Interviewer: How does a nanobody grip a mostly helical surface where greasy side chains lie among charged ones? The site belongs to a TetR family transcriptional regulator from Actinomycetes, and both chains are numbered sequentially.

The target is: MTIAELEQFRAPRPRRADGARNFDAIVLAARAAFRRDGADVALEAIADAAGVGIATLYRNFPTRESLIQHLYIDEIESIVADAQAVEGLEPWPALLAWMHRFADRIGAKNALATTLDPSGDVYEACTRTIIATALPIVERARAAGELDPGISESDLTRGVYGIATMPVDSETQRHRVLDALMAGMRRG

The starting nanobody is: EVQLVESGGGLVQPGGSLRLSCAASGRTGRIYSMAWFRQAPGQEREFVAGILLLVDRTLYADSVRGRFTNSRDNSKNTLYLQMNSLRAEDTAVYYCAATRRIYWFVPEEEDDFDYWGQGTLVTVSS

This is the structural model for those sequences.
């Protein structure tokens, strides 16, 4: 599954420099606002934070859904880029590093995932991309003998996803618990 | 809401072959995994073969790897199990299972699946 499939769901970025600056400012402000304030953040607050009028926001992102989809696709592309970034690491360090970055991007505080229509084409395409990205990293660690042979694919998937999405007192807690889980799944 | 109907079971001699079919009907959209399980007399139900539909990844139990082939016809919502080189220990009721839950790897546990067929009997007897 390729990032090219996801481009059809993006709002087009203006070619002119001033339009592109406004577009980028909206995306930056929106990402911060959704992470901080969750799914209910007002679009007017995003426009204010971006230094643009609400009309300018709507010209770039005609619906709230189009903005959310654009931001979520950015997170998925980052997950794919993270997989490339760990290719030079040994199998277990690569798996561990990628899992921590995955938890940061898809964790429970990422309101974008919870606002997408789970029956929609965007959600399915993003999910396919995540799975296709994760599989080679896990298989590399398994082929190197780094995973405990008693740990099934189901065990690993359920454990990591559970930690990524669980409520936490802090993100430091999430990563500490992820470290503990992964240490337990490593061949001793 | 999803109905699974297995067919193709029967009596076969050791070394023989059978092809099982599982036809899915009803609200079959967003089925993300399907699998075959089997239950021999006096035994727990066990995973045989499964498929993760989003990325077309298959997994086989060690006892059947190399002898059984799992395949699917997406246009017909049908899962197939080609069983070759059958042995007496393959005698069991074979069940088709499906789920709408998204898993990153082929699910292998009974509790991973939401929908089950009624089963089809395969008997391997000399």
């Amino acid at each position: 599954m390729t990032i090219a499939e996801l481009e059809q769901f993006r709002a087009p970025r203006p070619r002119r420099a001033d339009g592109a600056r406004n577009f980028d400012a909206i995306v930056l402000a929106a990402r911060a606002a959704f992470r901080r304030d969750g799914a209910d953040v007002a679009l007017e607050a995003i426009a204010d934070a971006a230094g643009v009028g609400i009309a300018t926001l709507y010209r770039n992102f005609p619906t709230r859904e189009s903005l959310i989809q654009h931001l979520y696709i950015d997170e998925i592309e980052s997950i794919v880029a993270d997989a490339q970034a760990v290719e030079g690491l040994e199998p277990w360090p690569a798996l561990l590093a990628w899992m921590h970055r995955f938890a940061d991007r898809i964790g429970a505080k990422n309101a974008l995932a919870t606002t997408l229509d789970p029956s929609g084409d965007v959600y399915e395409a993003c999910t396919r991309t995540i799975i296709a990205t994760a599989l080679p990293i896990v298989e590399r660690a398994r082929a190197a003998g780094e995973l405990d042979p008693g740990i099934s694919e189901s065990d690993l998937t359920r454990g990591v996803y559970g930690i990524a999405t669980m409520p936490v007192d802090s993100e430091t807690q999430r990563h500490r618990v992820l470290d503990a889980l992964m240490a337990g799944m490593r061949r001793g | 809401e999803v109905q699974l109907v297995e067919s193709g079971g029967g009596l076969v001699q050791p070394g023989g072959s059978l092809r099982l079919s599982c036809a899915a009907s009803g609200r079959t959209g967003r089925i993300y995994s399907m699998a075959w399980f089997r239950q021999a007399p006096g035994q727990e139900r066990e995973f045989v073969a499964g498929i993760l539909l989003l990325v077309d990844r298959t997994l086989y139990a060690d006892s059947v790897r190399g002898r059984f082939t799992n395949s699917r016809d997406n246009s017909k919502n049908t899962l197939y199990l080609q069983m070759n080189s059958l042995r007496a220990e393959d005698t069991a009721v074979y069940y088709c299972a499906a789920t709408r839950r998204i898993y990153w790897f082929v699910p292998e546990e009974e509790d991973d699946f939401d929908y089950w067929g009624q089963g089809t009997l395969v008997t391997v007897s000399s």

Designer: It must cover hydrocarbon without stranding charges away from water. All structures and binding effects here are computed predictions; none is measured. The best design so far serves as the reference.

Interviewer: The binder's D112, in CDR3, forms a salt bridge with the target's R158. Does D112S disrupt association?

Designer: Yes, predicted association suffers, and the model cannot place the binder reliably. Losing the charge pair may be why.

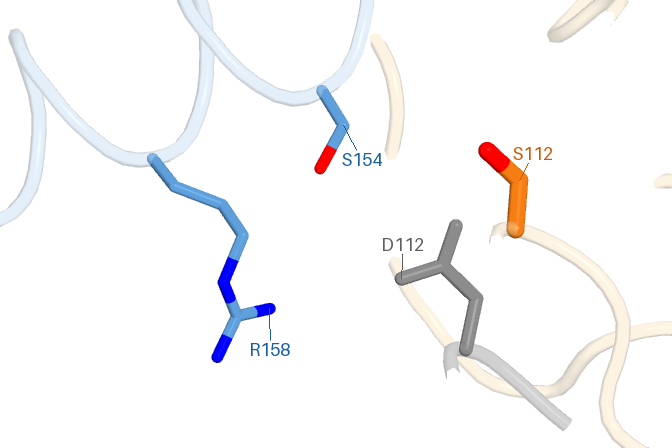
D112S near the target's S154 and R158, with the old side chain gray, the new one orange and target residues blue. In every panel, a dashed line is a polar contact in that particular model; the text counts only contacts that most of the models share.

Interviewer: L54 in CDR2 rests on the target's E124 and T127, while Y103 in CDR3 grazes its I131 and R158. Does L54E/Y103E bind more tightly or more loosely?

Designer: More loosely, by prediction, with no dependable arrangement. A glutamate beside the target's E124 could be repelled, but either replacement might be responsible.

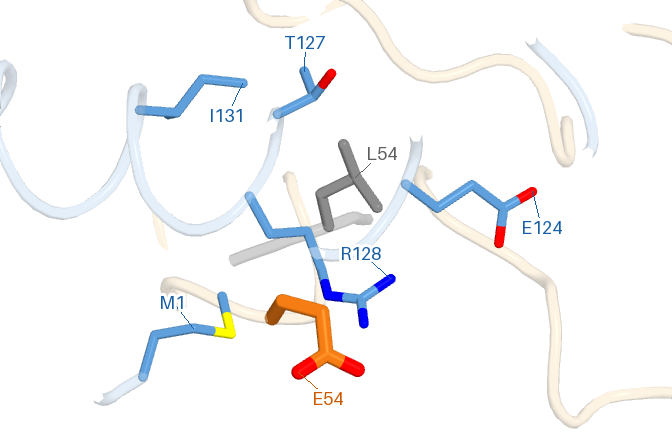
L54E with the target's E124, T127, R128 and I131.

Interviewer: F105 in CDR3 lies against the target's E153. Where does F105M land?

Designer: Above the reference in the predictions, so it is carried forward. Methionine keeps that contact, adds a backbone hydrogen bond to E153 and reaches the target's L135, V138, E139 and R142. A flexible chain probably fits between these helices better than a rigid ring. Elsewhere, the binder's L54 gains a backbone hydrogen bond, while its R30 and R57 lose some polar contacts.

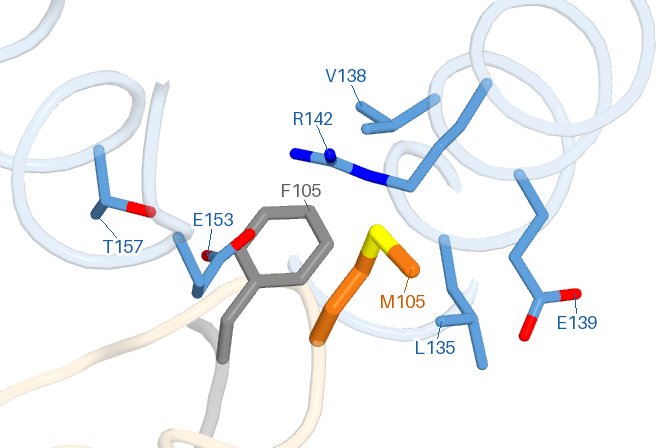
F105M with the target's L135, V138, E139, R142 and E153.

Interviewer: The neighboring W104 now sits in a hydrophobic pocket that includes the target's M99, F102, I131, A134 and Y161. Does W104F disrupt association?

Designer: Yes, severely in the prediction, and no convincing complex emerges. The smaller ring may fill the pocket less well in this setting.

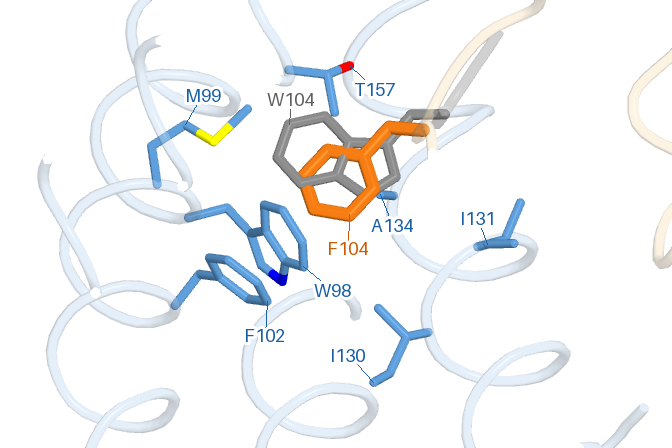
W104F with the target's M99, F102, I131 and A134.

Interviewer: V55 in CDR2 covers the target's I131 and A132. Is V55G tighter or looser?

Designer: Much looser, as modelled, with its placement uncertain. Glycine removes the hydrophobic cover and may also slacken the loop.

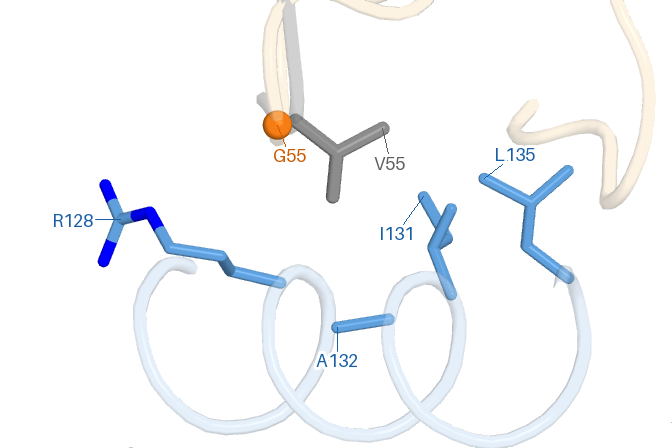
V55G, overlaid on the earlier design's pose, with the target's I131 and A132.

Interviewer: L54 contacts the target's E124, T127 and R128, and W104 occupies the pocket. Where does L54W/W104Y land?

Designer: Far below the reference, without a trustworthy predicted structure. Tryptophan could crowd the helix, or tyrosine could bury an unpaired hydroxyl; the effects cannot be separated.

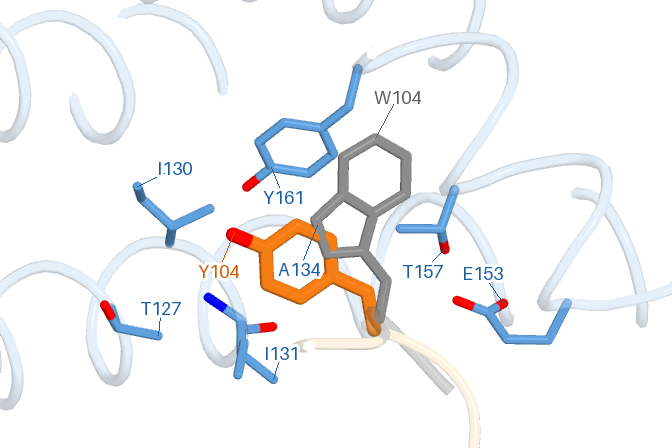
W104Y, overlaid on the earlier design's pose, with the target's I130, I131, A134 and Y161.

Interviewer: Besides those side-chain contacts, L54 makes a backbone hydrogen bond with the target's R128. Does L54D alone disrupt association?

Designer: Yes, the predicted loss is large, and the binder finds no settled position. Aspartate likely gives up leucine's hydrophobic fit while bringing negative charge close to the target's E124.

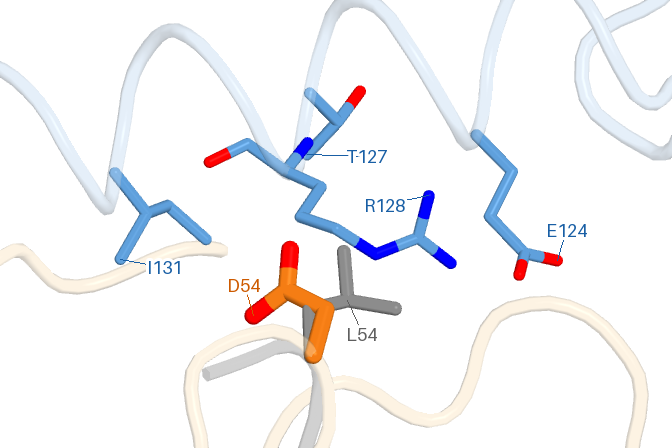
L54D, overlaid on the earlier design's pose, with the target's E124, T127 and R128.

Interviewer: R30 in CDR1 leans on the target's loop at P118 and S119. Is R30Y tighter or looser?

Designer: Far looser in the computation, with no credible docking. Arginine's charge may matter, since it pairs with the target's D121 and E124 in the starting design.

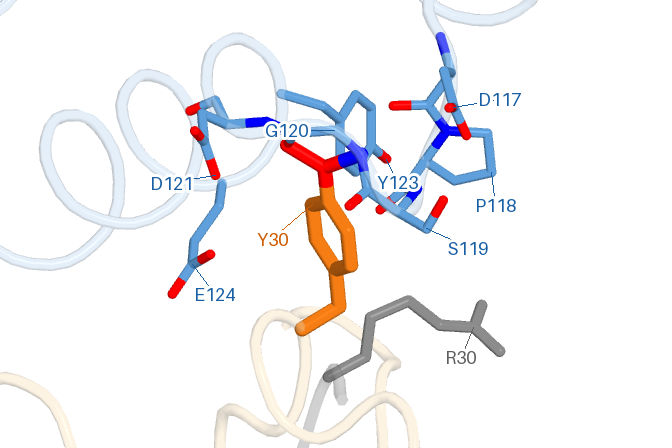
R30Y with the target's P118, S119, D121 and E124.

Interviewer: And where does R30Q land, against that same loop?

Designer: Far below the reference too, its predicted placement again unreliable. Glutamine can still donate hydrogen bonds, which suggests that arginine's charge or reach is what counts.

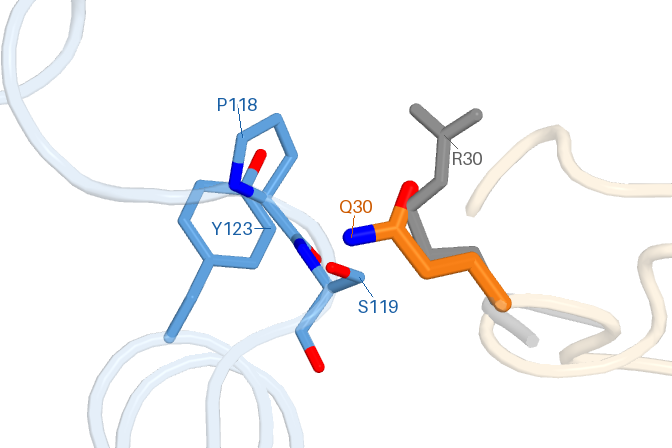
R30Q, overlaid on the earlier design's pose, with the target's P118, S119 and Y123.

Interviewer: R101 in CDR3 presses against the target's R158, positive against positive, and W104 is in its pocket. Does R101Q/W104F disrupt association?

Designer: No, predicted association is about unchanged, and the reference stays. Q101 only brushes R158, while F104 touches the target's M99, F102, A134, V138 and Y161. Since W104F alone fares so poorly, R101Q appears to compensate, probably by relieving repulsion.

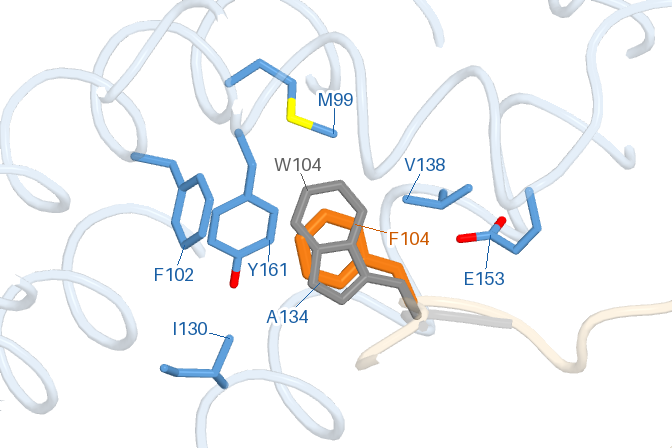
W104F with the target's M99, F102, A134, V138 and Y161.

Interviewer: Y32 in CDR1 meets the target's T127, and L52 in CDR2 skims its I131. Is Y32L/L52R tighter or looser?

Designer: Much looser by prediction, and no clear binding mode appears. Arginine may be unwelcome beside hydrophobic I131, though the lost aromatic ring could also matter.

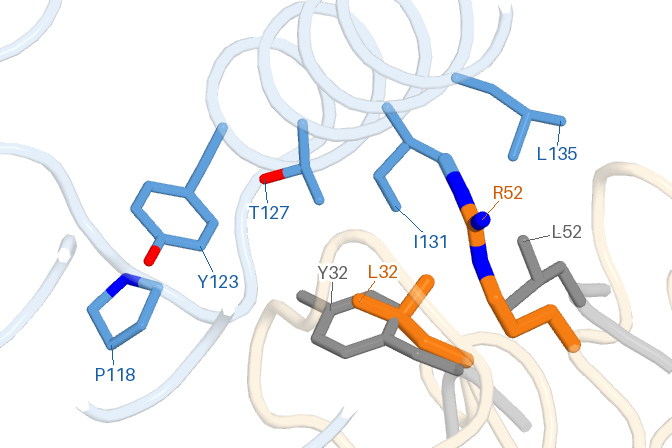
Y32L/L52R with the target's Y123, T127, I131 and L135.

Interviewer: With R101 still beside the target's R158 and W104 in the pocket, where does R101F/W104F land?

Designer: Above the reference as computed, and both replacements are kept. F101 lies against the target's T157 and R158, and F104 contacts its M99, F102, A134 and V138. Among the W104F variants, only position 101 differs: arginine does worst, glutamine better, phenylalanine best. The ring probably removes repulsion while offering R158 a surface to lie on.

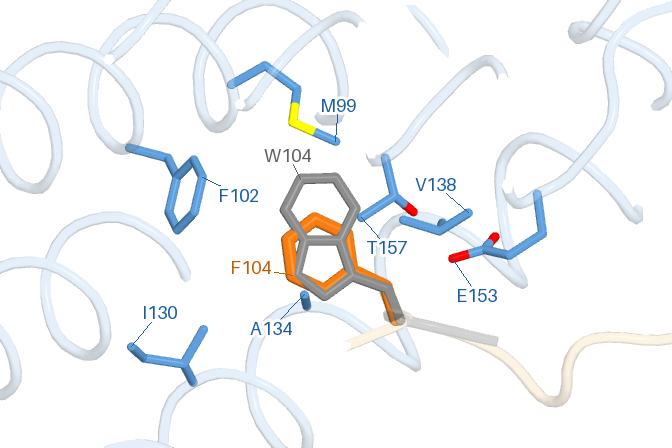
W104F with the target's M99, F102, A134 and V138.

Interviewer: Y32 still meets the target's T127, and E109 in CDR3 hardly reaches its S152. Does Y32R/E109R disrupt association?

Designer: No, modelled association is about the same, so the reference stands. R32 makes only glancing contact with the target's P118, Y123 and T127, while R109 settles against its S152. These positions may be tolerant, or a gain may offset a loss.

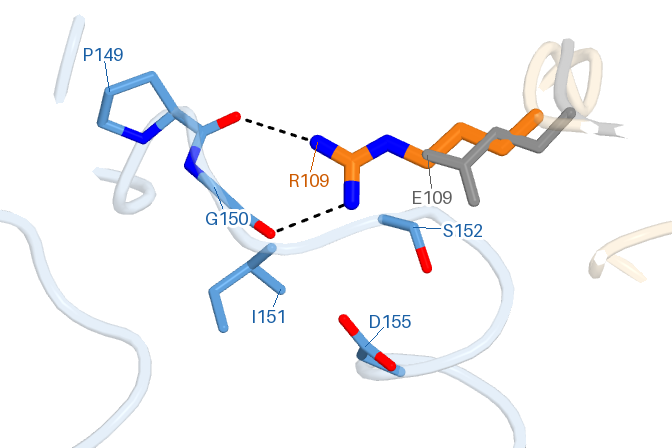
E109R with the target's I151, S152 and D155.

Interviewer: V55 covers the target's I131 and A132, and F101 its T157 and R158. Is V55W/F101D tighter or looser?

Designer: Far looser in the prediction, with no well-defined complex. Tryptophan may be too bulky, and aspartate sacrifices the ring's contact despite complementing R158's charge. Neither can be singled out.

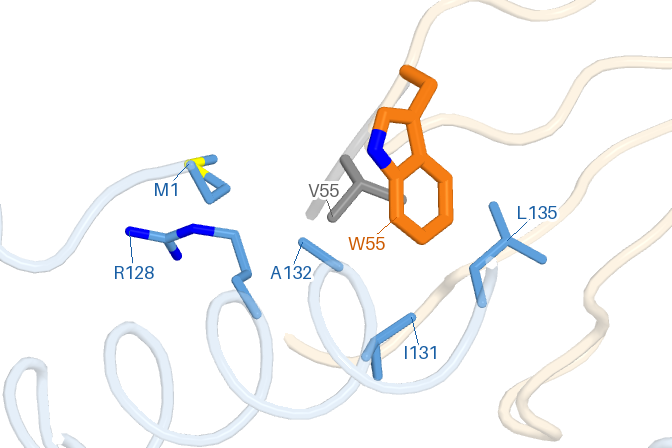
V55W with the target's R128, I131, A132 and L135.

Interviewer: L52 lightly touches the target's I131 and L135, while Y103 lies along its E153, S154 and T157. Where does L52V/Y103F land?

Designer: Far below the reference, by prediction. V52 contacts I131, and F103 shifts toward the target's R158. The binder's D112 gains a salt bridge there, but L54 loses its backbone hydrogen bond, and F101 and F104 lose some contact. Small changes may unsettle both loops, though which replacement does so is unclear.

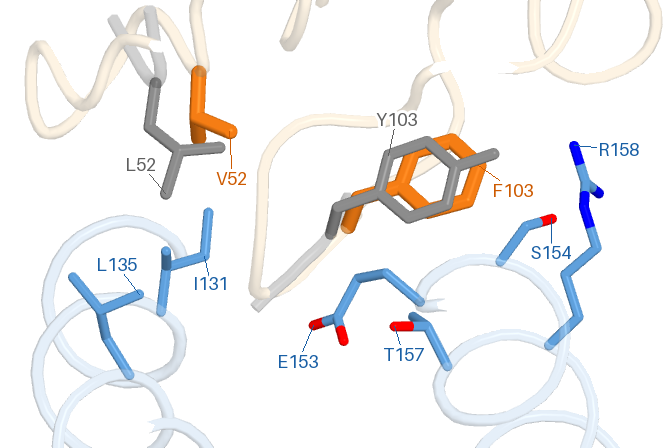
L52V/Y103F with the target's I131, L135, S154, T157 and R158.

Interviewer: R57 in CDR2 rests on the target's L135 and forms a salt bridge with its E139. Does R57Y disrupt association?

Designer: No, predicted association improves, and this becomes the reference. Tyrosine keeps the L135 contact without the salt bridge, and the binder's F104 loses touch with the target's V138. The contacts alone don't explain the gain; perhaps a ring covers leucine better, and an exposed charge pair is worth little.

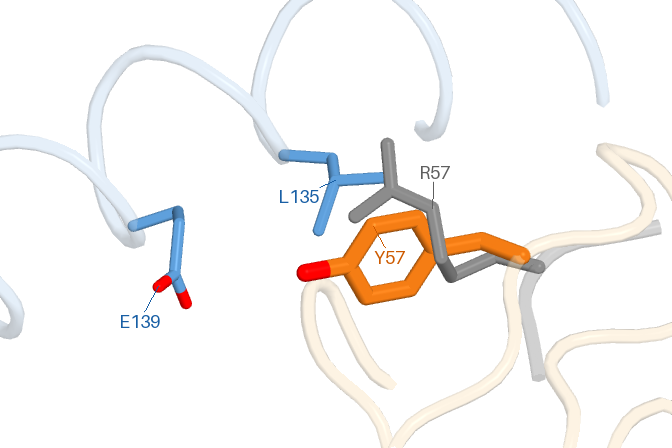
R57Y with the target's L135 and E139.

Interviewer: L54 retains its contacts with the target's E124, T127 and R128, and F101 touches its R158. Is L54I/F101L tighter or looser?

Designer: Much looser, as modelled. I54 trades the target's E124 for I131 and loses the backbone hydrogen bond, while L101 scarcely reaches R158. The binder's D112 again pairs with R158, without rescuing the variant. Shape probably matters beyond hydrophobicity, at one position or both.

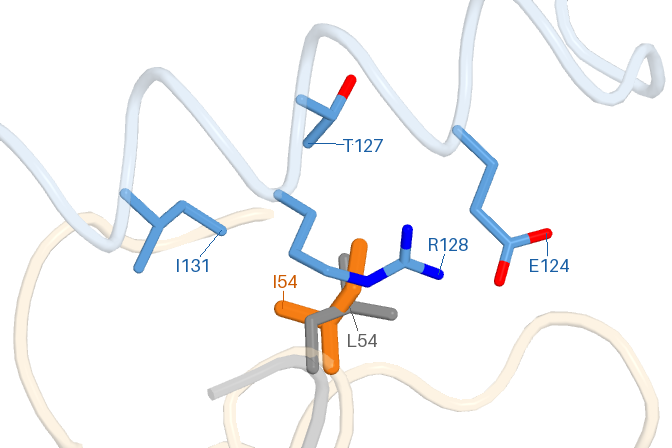
L54I with the target's E124, T127, R128 and I131.

Interviewer: Which design comes out best overall?

Designer: The one carrying R57Y/R101F/W104F/F105M. It is predicted to bind far better than the start, with a confidently modelled interface.

Its sequence is: EVQLVESGGGLVQPGGSLRLSCAASGRTGRIYSMAWFRQAPGQEREFVAGILLLVDYTLYADSVRGRFTNSRDNSKNTLYLQMNSLRAEDTAVYYCAATRFIYFMVPEEEDDFDYWGQGTLVTVSS

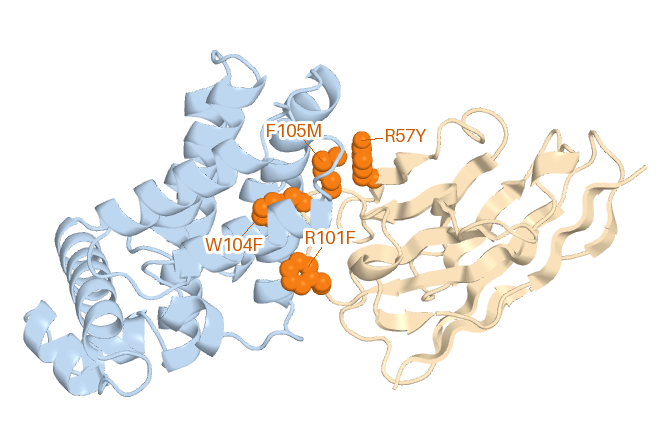
The final complex, with the target pale blue, the binder pale orange and side chains that differ from the start as orange spheres.

Interviewer: What does this target want from a binder?

Designer: The predictions favor a well-fitted hydrophobic center. In CDR3, that means a flexible methionine at 105, reaching the target's L135 and V138, and phenylalanine at 104, in the pocket by its M99 and F102, paired with another at 101 against its R158. In CDR2, they favor leucine at 54 and valine at 55 along the helix from the target's E124 to A132, with tyrosine at 57 over its L135.

At the edges, they favor keeping the binder's R30 near the target's S119 and E124, and the binder's D112, which ends up hydrogen bonded to the target's S154. The binder's Y103, finally hydrogen bonded to the target's R158, is worth retaining along with L52, although neither is changed alone.

They argue against an acid at 54, glycine at 55, and arginine at 101 when 104 is phenylalanine. Even conservative replacements can be costly here, and an added salt bridge is no guarantee of better predicted binding.